# Side-chain replacements in a minibinder against a SnoaL-like polyketide cyclase

The target was a SnoaL-like polyketide cyclase from Chitinophagaceae.

Target sequence: MSLRAFIHDFYENAINGKAKTRALLEPFVADETLLEHVDSFEAGFPLYRVAIEDIVEEGNRIVLRARFHGTHTGNFNGIPASGRTVEVPFMMMYHIEDGKIVQHWLFADTMDLLTQMGMMKRPEAQAAV

Starting binder: SPPKITLQWQEEASYGILIRVYRVDKPDGTIDRVFSFEDLDTGVTTVYIRDENLDLLEEIVYN

Predicted complex (target, then binder):
């Protein structure tokens, strides 16, 4: 199976609109910190979805340009449900060994997420004095 | 008795911003949420105090 096919299968079968149980994730993920990350976001944004916008692959590595879609109806890292719907662009690199994700690198603007959740104001540009 | 303050989440976000979220259990039985955003480069910290419905009670900037 190509890495492109693997990543599409991962999101379609374990993530998008799914409860993201360990049974669903285990066929695709061996990286414990990724499992913890998914648990945290599923708790806060039940059944969240990821839209893949672009894929670049080389060797055992794949890079996604993607978009997170969720509604904050659960507890996210101690923040009780706000009811806000968010749409956050992100990039992710996955390292895959023996048919499973063994390492990941997430690049996302957590401040953008918190702003869309209504937890902070988006910074305005200000002149330096 | 004093309020009980419990750290719920801490993360260093992009651009060197340290995020902290606290739960504050007040003596009257109500709960506040405190969101702290520290710029690790400048030391400027913005704090949002919210009630249990997440309505903003106070915004404080420390330089």
């Amino acid at each position: 199976m190509s890495l492109r096919a693997f990543i599409h299968d991962f999101y379609e079968n374990a993530i998008n609109g799914k409860a993201k149980t360990r049974a669903l994730l285990e066929p695709f993920v061996a990286d414990e910190t990724l499992l913890e990350h998914v648990d945290s976001f599923e708790a806060g944004f039940p059944l969240y979805r990821v839209a893949i916008e672009d894929i670049v692959e080389e060797g055992n590595r794949i890079v996604l340009r993607a978009r997170f879609h969720g509604t904050h109806t659960g507890n996210f890292n101690g923040i009780p449900a706000s009811g806000r719907t968010v749409e956050v662009p992100f990039m992710m690199m996955y390292h895959i060994e023996d048919g499973k994700i063994v390492q990941h690198w997430l690049f996302a603007d957590t401040m953008d997420l918190l702003t869309q959740m209504g937890m902070m104001k988006r910074p305005e540009a200000q002149a330096a004095v | 008795s004093p309020p009980k303050i419990t750290l719920q989440w801490q993360e260093e976000a992009s651009y060197g911003i340290l995020i902290r979220v606290y739960r504050v259990d007040k003596p009257d039985g109500t709960i506040d949420r405190v969101f702290s955003f520290e710029d690790l480069d400048t030391g400027v910290t913005t704090v949002y105090i919210r009630d249990e419905n997440l309505d903003l009670l106070e915004e404080i900037v420390y330089n």

All structures and binding outcomes here were computed rather than measured, and may be mistaken.

## The methionine-rich surface

The first step put leucine in place of binder Phe37, which rested against the target's Met111, Leu114 and Met120. Computed binding went down, so the starting design remained the reference, the best design so far and the basis for the next step. Leucine reached the methionines but not Leu114, suggesting that it was too small to cover this hydrophobic patch.

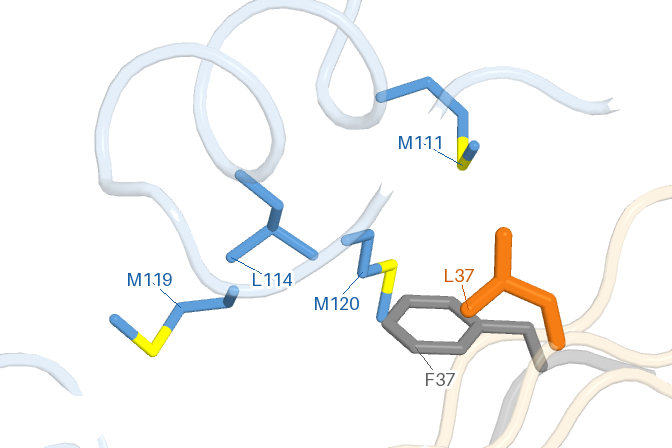
Leucine (orange) in place of binder Phe37 (gray), with target Met111, Leu114, Met119 and Met120 in blue. Only one of the repeated predictions is pictured each time, with dashes for its possible hydrogen bonds; a bond that most other predictions lack is treated as absent in the text.

Next came alanine in place of Glu11, which hydrogen-bonded to target Thr110, and aspartate in place of Arg50, which bonded to the target backbone at Gly118 and Met119. Computed binding fell sharply. No reliable binding arrangement emerged; either shorter side chain might have fallen short of its partners.

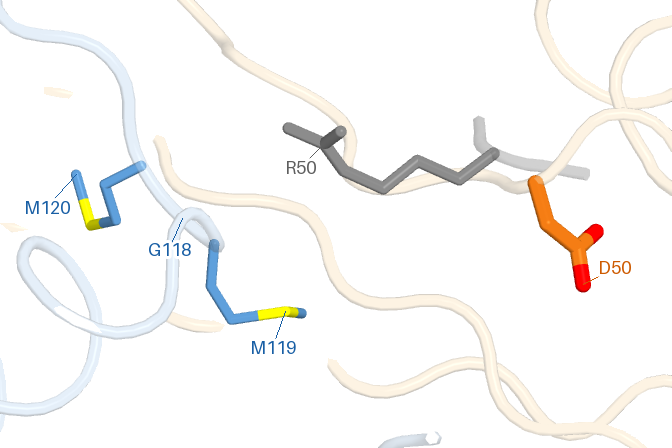
Aspartate in place of binder Arg50, with target Gly118, Met119 and Met120.

Tyrosine in place of the same backbone-bonding Arg50 was paired with aspartate in place of Glu58, which had no consistent target partner. This was predicted to be very harmful. The binder's placement became uncertain, perhaps because a rigid phenol could not reproduce arginine's hydrogen bonding.

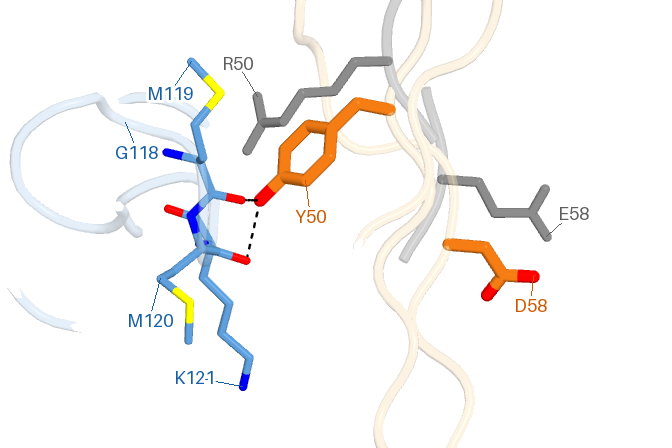
Tyrosine and aspartate in place of binder Arg50 and Glu58, with target Gly118 through Lys121.

Tyrosine in place of Phe37 came with glutamate in place of Tyr48; both old rings touched target Met120. Computed binding decreased. The complex was not dependably modelled, though added polarity plausibly suited this greasy surface poorly.

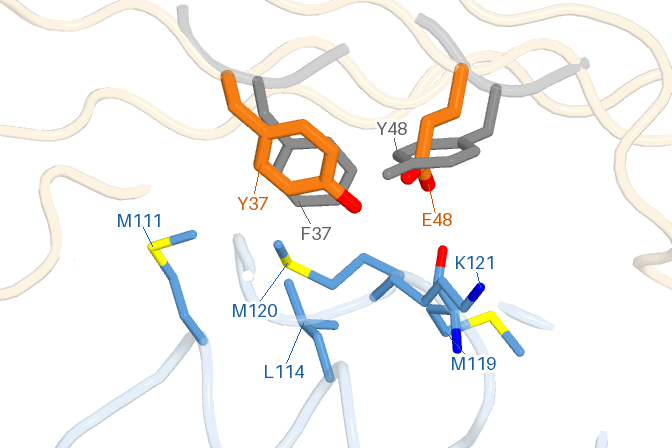
Tyrosine and glutamate in place of binder Phe37 and Tyr48, with target Met111, Leu114 and Met120.

The following step put serine in place of Ala13, which grazed target Thr110, and leucine in place of Phe35, which lay against target Ile79 and Met119. Computed binding went up, and this design became the reference. Ser13 met target Met111, Leu35 kept Met119, and binder Tyr15 gained target Asp109, although binder Trp9 and Ser14 lost target Ile79 and Ala108, respectively. The binder may have settled differently, but neither replacement could be credited alone.

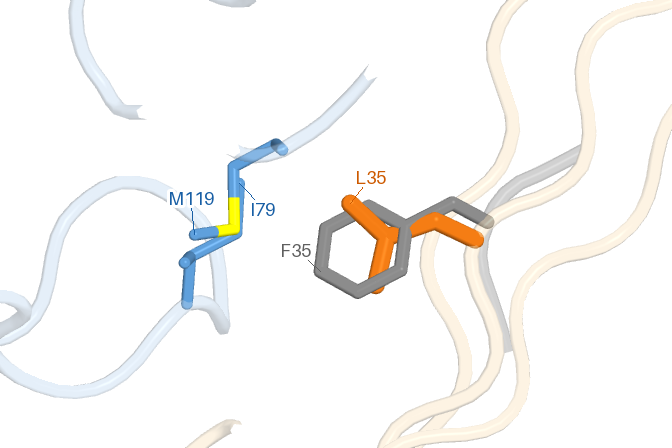
Leucine in place of binder Phe35, with target Ile79 and Met119.

## The central strands and their neighbours

Tyrosine was tried in place of Val21, which touched target Ile79, with isoleucine in place of Phe37 on the methionine patch. The pair was predicted to be harmful. Tyr21 gained a hydrogen bond to the backbone of target Gly78, while binder Arg33 lost its own. Ile37 missed target Leu114, as leucine had, which may explain the decline.

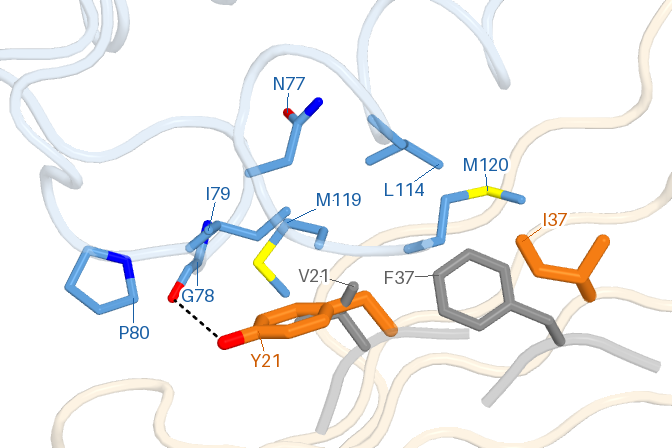
Tyrosine and isoleucine in place of binder Val21 and Phe37, with target Gly78, Ile79, Leu114 and Met120.

Tyrosine in place of Ile19, which nestled against target Thr110, Met111 and Leu114, accompanied isoleucine in place of Val61, which brushed target Val129. Computed binding dropped steeply. Tyr19 bonded to the Met111 backbone, but binder Trp9 lost target Phe76, Thr110 and Leu114. The larger ring probably crowded the tryptophan aside.

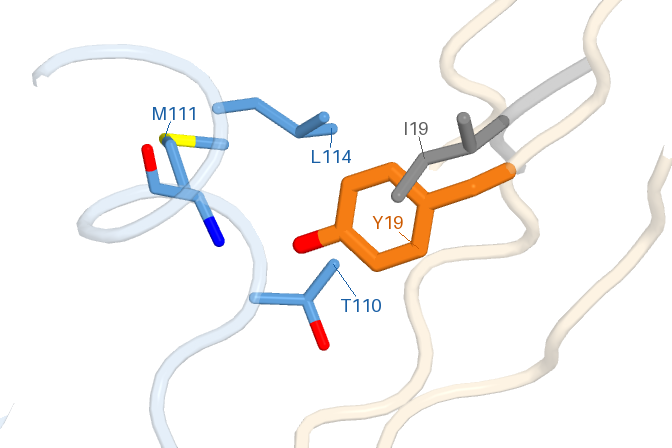
Tyrosine in place of binder Ile19, with target Thr110, Met111 and Leu114.

Arginine went in place of Leu35, beside target Met119, and glutamine in place of Thr46, which skimmed target Gln126. A large fall in computed binding followed. No trustworthy arrangement was found, possibly because arginine brought a charge among hydrophobic side chains.

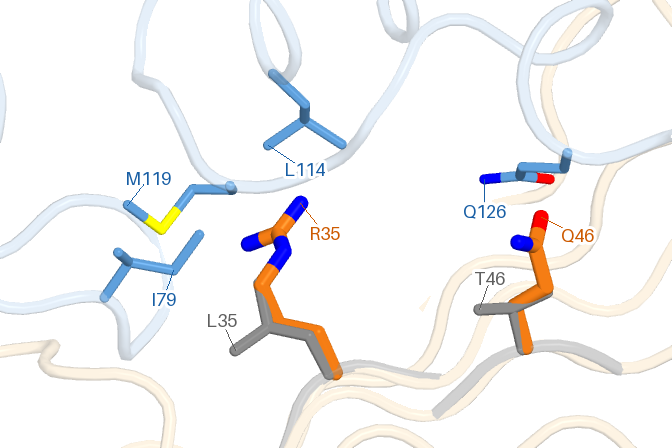
Arginine and glutamine in place of binder Leu35 and Thr46, overlaid on the earlier pose with target Ile79, Leu114, Met119 and Gln126.

Alanine in place of Arg20 removed a side chain with no lasting target contact. It was predicted to be harmless, but offered no clear gain and was not kept. Alanine likewise made no stable contact, suggesting that this position contributed little.

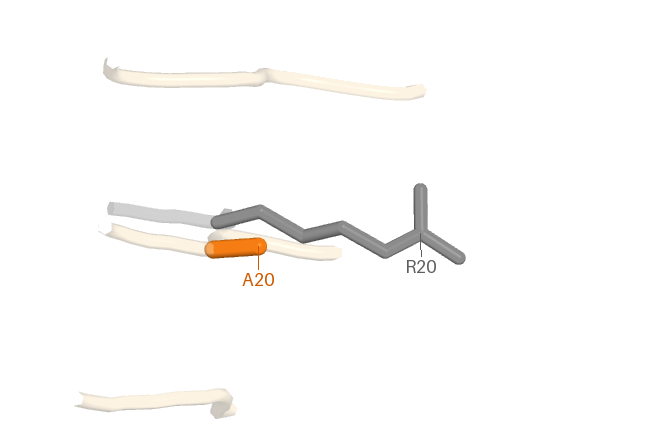
Alanine in place of binder Arg20, with no target residue near enough to draw.

Lysine in place of Phe37, on the methionine patch, was combined with phenylalanine in place of Leu54, which touched target Pro80, Ser82 and Met119. Computed binding went far down. The binder could not be placed reliably; a buried charge or an oversized ring could have been responsible.

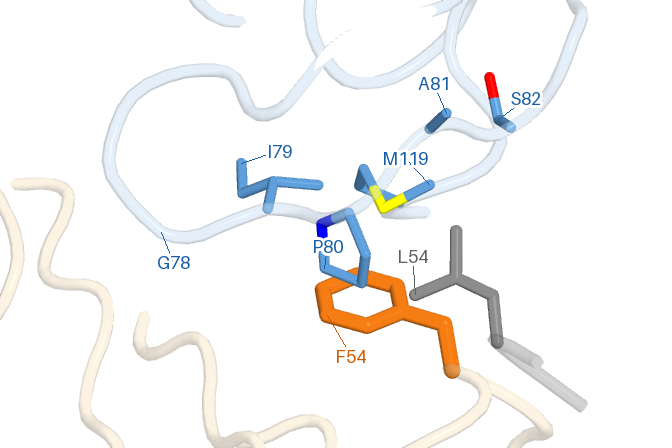
Phenylalanine in place of binder Leu54, with target Gly78 through Ser82 and Met119.

Another step put threonine in place of Arg50, then contacting target Gly118 and Met119, and leucine in place of Glu52, at the fringe of target Pro80. The prediction was strongly harmful. The binding geometry was unresolved, as with the earlier Arg50 replacements, hinting that arginine mattered, although it was never changed alone.

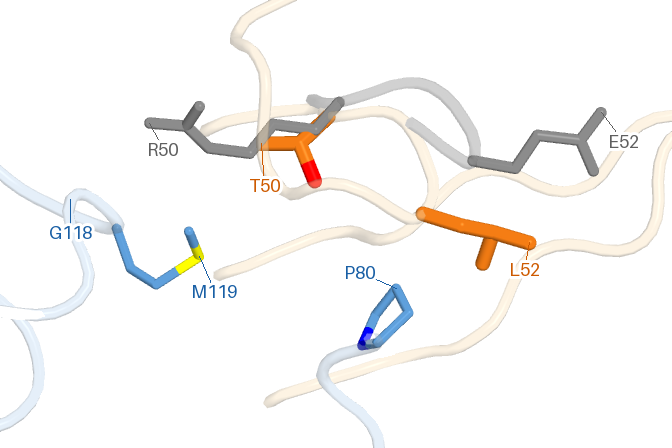
Threonine and leucine in place of binder Arg50 and Glu52, overlaid on the earlier pose with target Pro80, Gly118 and Met119.

## The target loop from Phe76 to Ser82

Lysine was put in place of Trp9, whose ring spanned target Phe76, Asn77, Thr110 and Leu114. Computed binding plunged. Lysine retained only Asn77, presumably because a slender, charged chain could not bridge loop and helix as the broad indole had.

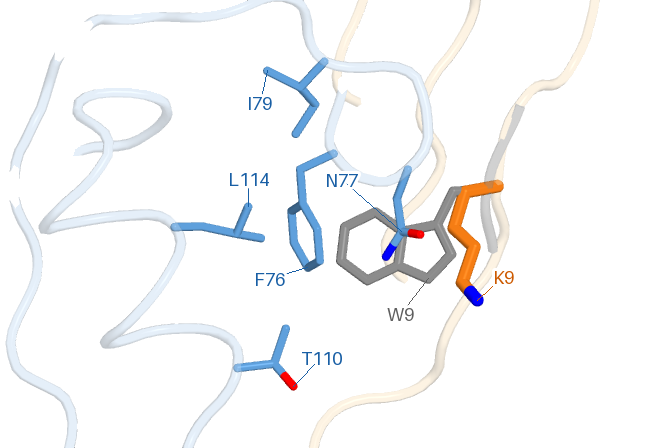
Lysine in place of binder Trp9, with target Phe76, Asn77, Ile79, Thr110 and Leu114.

Glycine in place of Glu52 and isoleucine in place of Leu54 altered the binder loop that touched target Pro80. Together they were predicted to do considerable harm. With no dependable structure to inspect, greater flexibility and altered side-chain branching remained only possible causes.

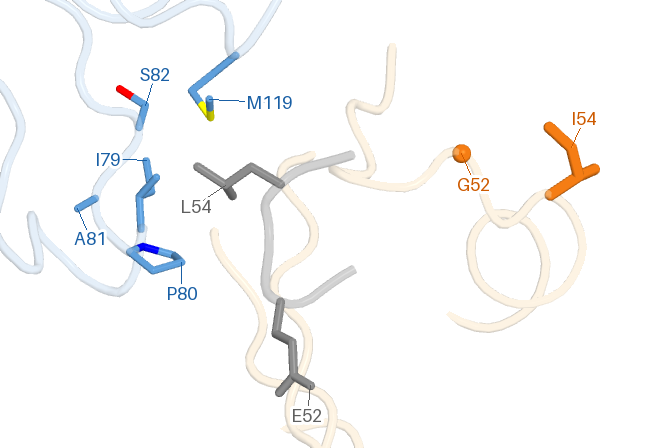
Glycine and isoleucine in place of binder Glu52 and Leu54, overlaid on the earlier pose with target Pro80, Ser82 and Met119.

## Around target Asp109 and Thr110

Valine went in place of both Tyr15, which hydrogen-bonded to target Asp109 and touched Met111, and Ile19, which lay along the adjoining target helix. Computed binding declined. Val15 only brushed Met111, while Val19 and binder Trp9 both lost target Thr110. The smaller side chains apparently left this region less well covered.

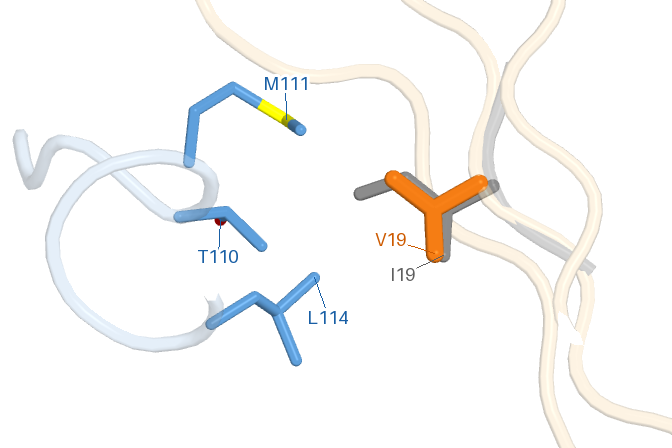
Valine in place of binder Ile19, with target Thr110, Met111 and Leu114.

Lysine in place of Ser13 changed a small residue lying against target Met111. The predicted harm was large. Lys13 scarcely reached target Thr110, binder Trp9 and Glu11 lost their hold on that threonine, and binder Tyr15 no longer leaned on target Asp109. A long side chain here seemed to disturb its neighbours.

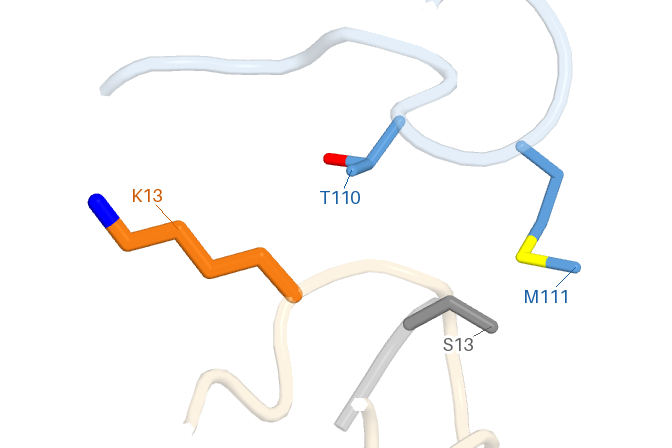
Lysine in place of binder Ser13, with target Thr110 and Met111.

Glutamate in place of Gln10, which lacked a regular target partner, came with lysine in place of Tyr15, the partner of target Asp109. The pair was predicted to be helpful and was carried into the reference. Lys15 formed a salt bridge with Asp109, while Glu10 remained unengaged. Charge pairing was the likelier explanation, though neither replacement was tested separately.

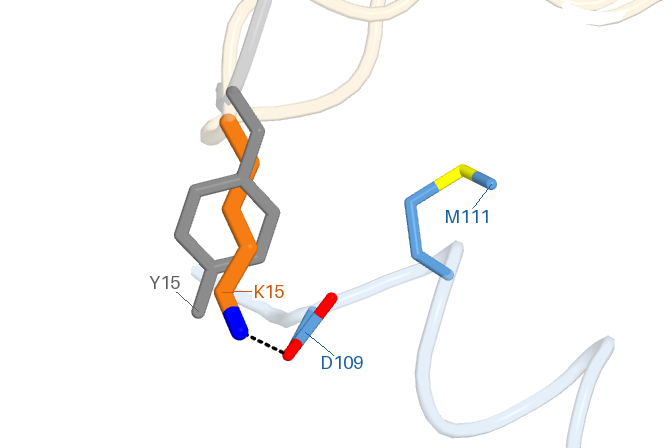
Lysine in place of binder Tyr15, with target Asp109 and Met111.

## Around target Asn77 and Gly78

Methionine in place of Trp9, which bridged the target's loop and helix, was joined by leucine in place of Phe37 on the methionine patch. Computed binding went down markedly. Met9 held only target Asn77, and neither new residue reached target Leu114. Hydrophobic character without the breadth of a ring appeared insufficient.

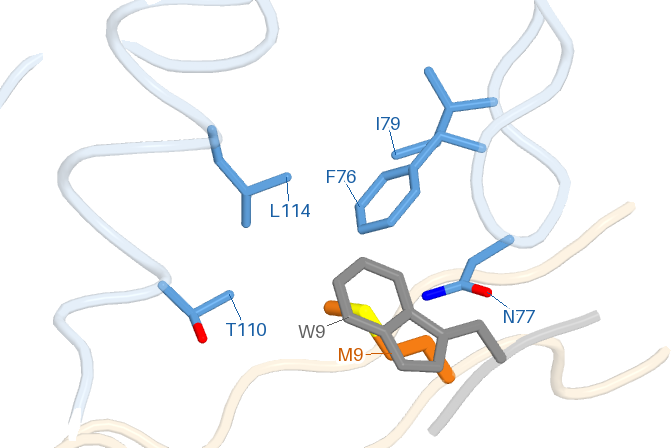
Methionine in place of binder Trp9, with target Phe76, Asn77, Ile79, Thr110 and Leu114.

Alanine was put in place of Arg33, which hydrogen-bonded to the backbone of target Gly78 and touched Pro80. Computed binding rose, making this the reference. Ala33 kept Pro80 and binder Leu35 gained target Ile79, although the Gly78 bond disappeared, as did the bond from binder Arg50 to target Gly118. Removing bulk may have allowed closer hydrophobic packing that outweighed those bonds.

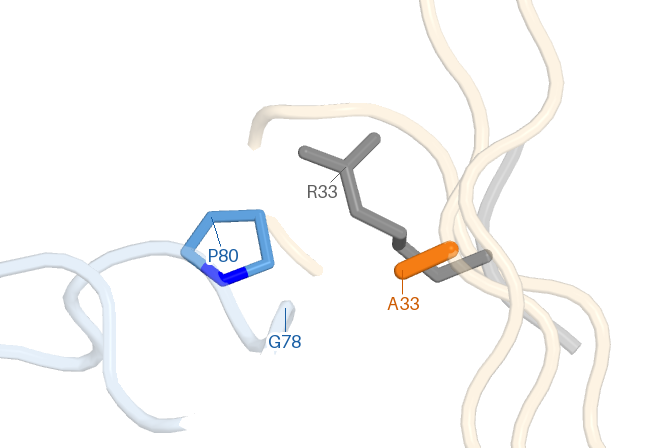
Alanine in place of binder Arg33, with target Gly78 and Pro80.

## The interface as a whole

That reference was the best design overall, with computed binding far above the start. It carried Glu10, Ser13, Lys15, Ala33 and Leu35.

Final binder: SPPKITLQWEEESSKGILIRVYRVDKPDGTIDAVLSFEDLDTGVTTVYIRDENLDLLEEIVYN

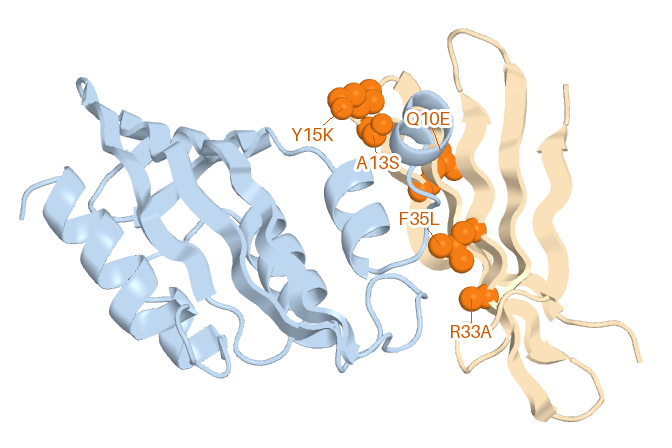
The final complex, with the target pale blue, the binder pale orange and side chains differing from the start as orange spheres.

The predictions favored a hydrophobic core: binder Trp9 between target Phe76 and the Thr110 helix, Ile19 along that helix, and Phe37 across target Met111, Leu114 and Met120. Binder Leu35 and Leu54 linked target Met119 to the loop bearing Ile79 and Pro80. Around this core, they favored small residues at binder positions 13 and 33 and, on evidence from paired replacements only, Lys15 opposite target Asp109, Glu11 beside target Thr110 and Arg50 against the backbone of target Met119.

They disfavored giving up the rings at binder positions 9 and 37 or putting lysine at 13. Less certainly, they argued against resizing Ile19, placing charge at 35 or 37, and replacing Arg50 or Leu54. Across these steps, preserving close packing appeared to matter more to computed binding than adding a hydrogen bond.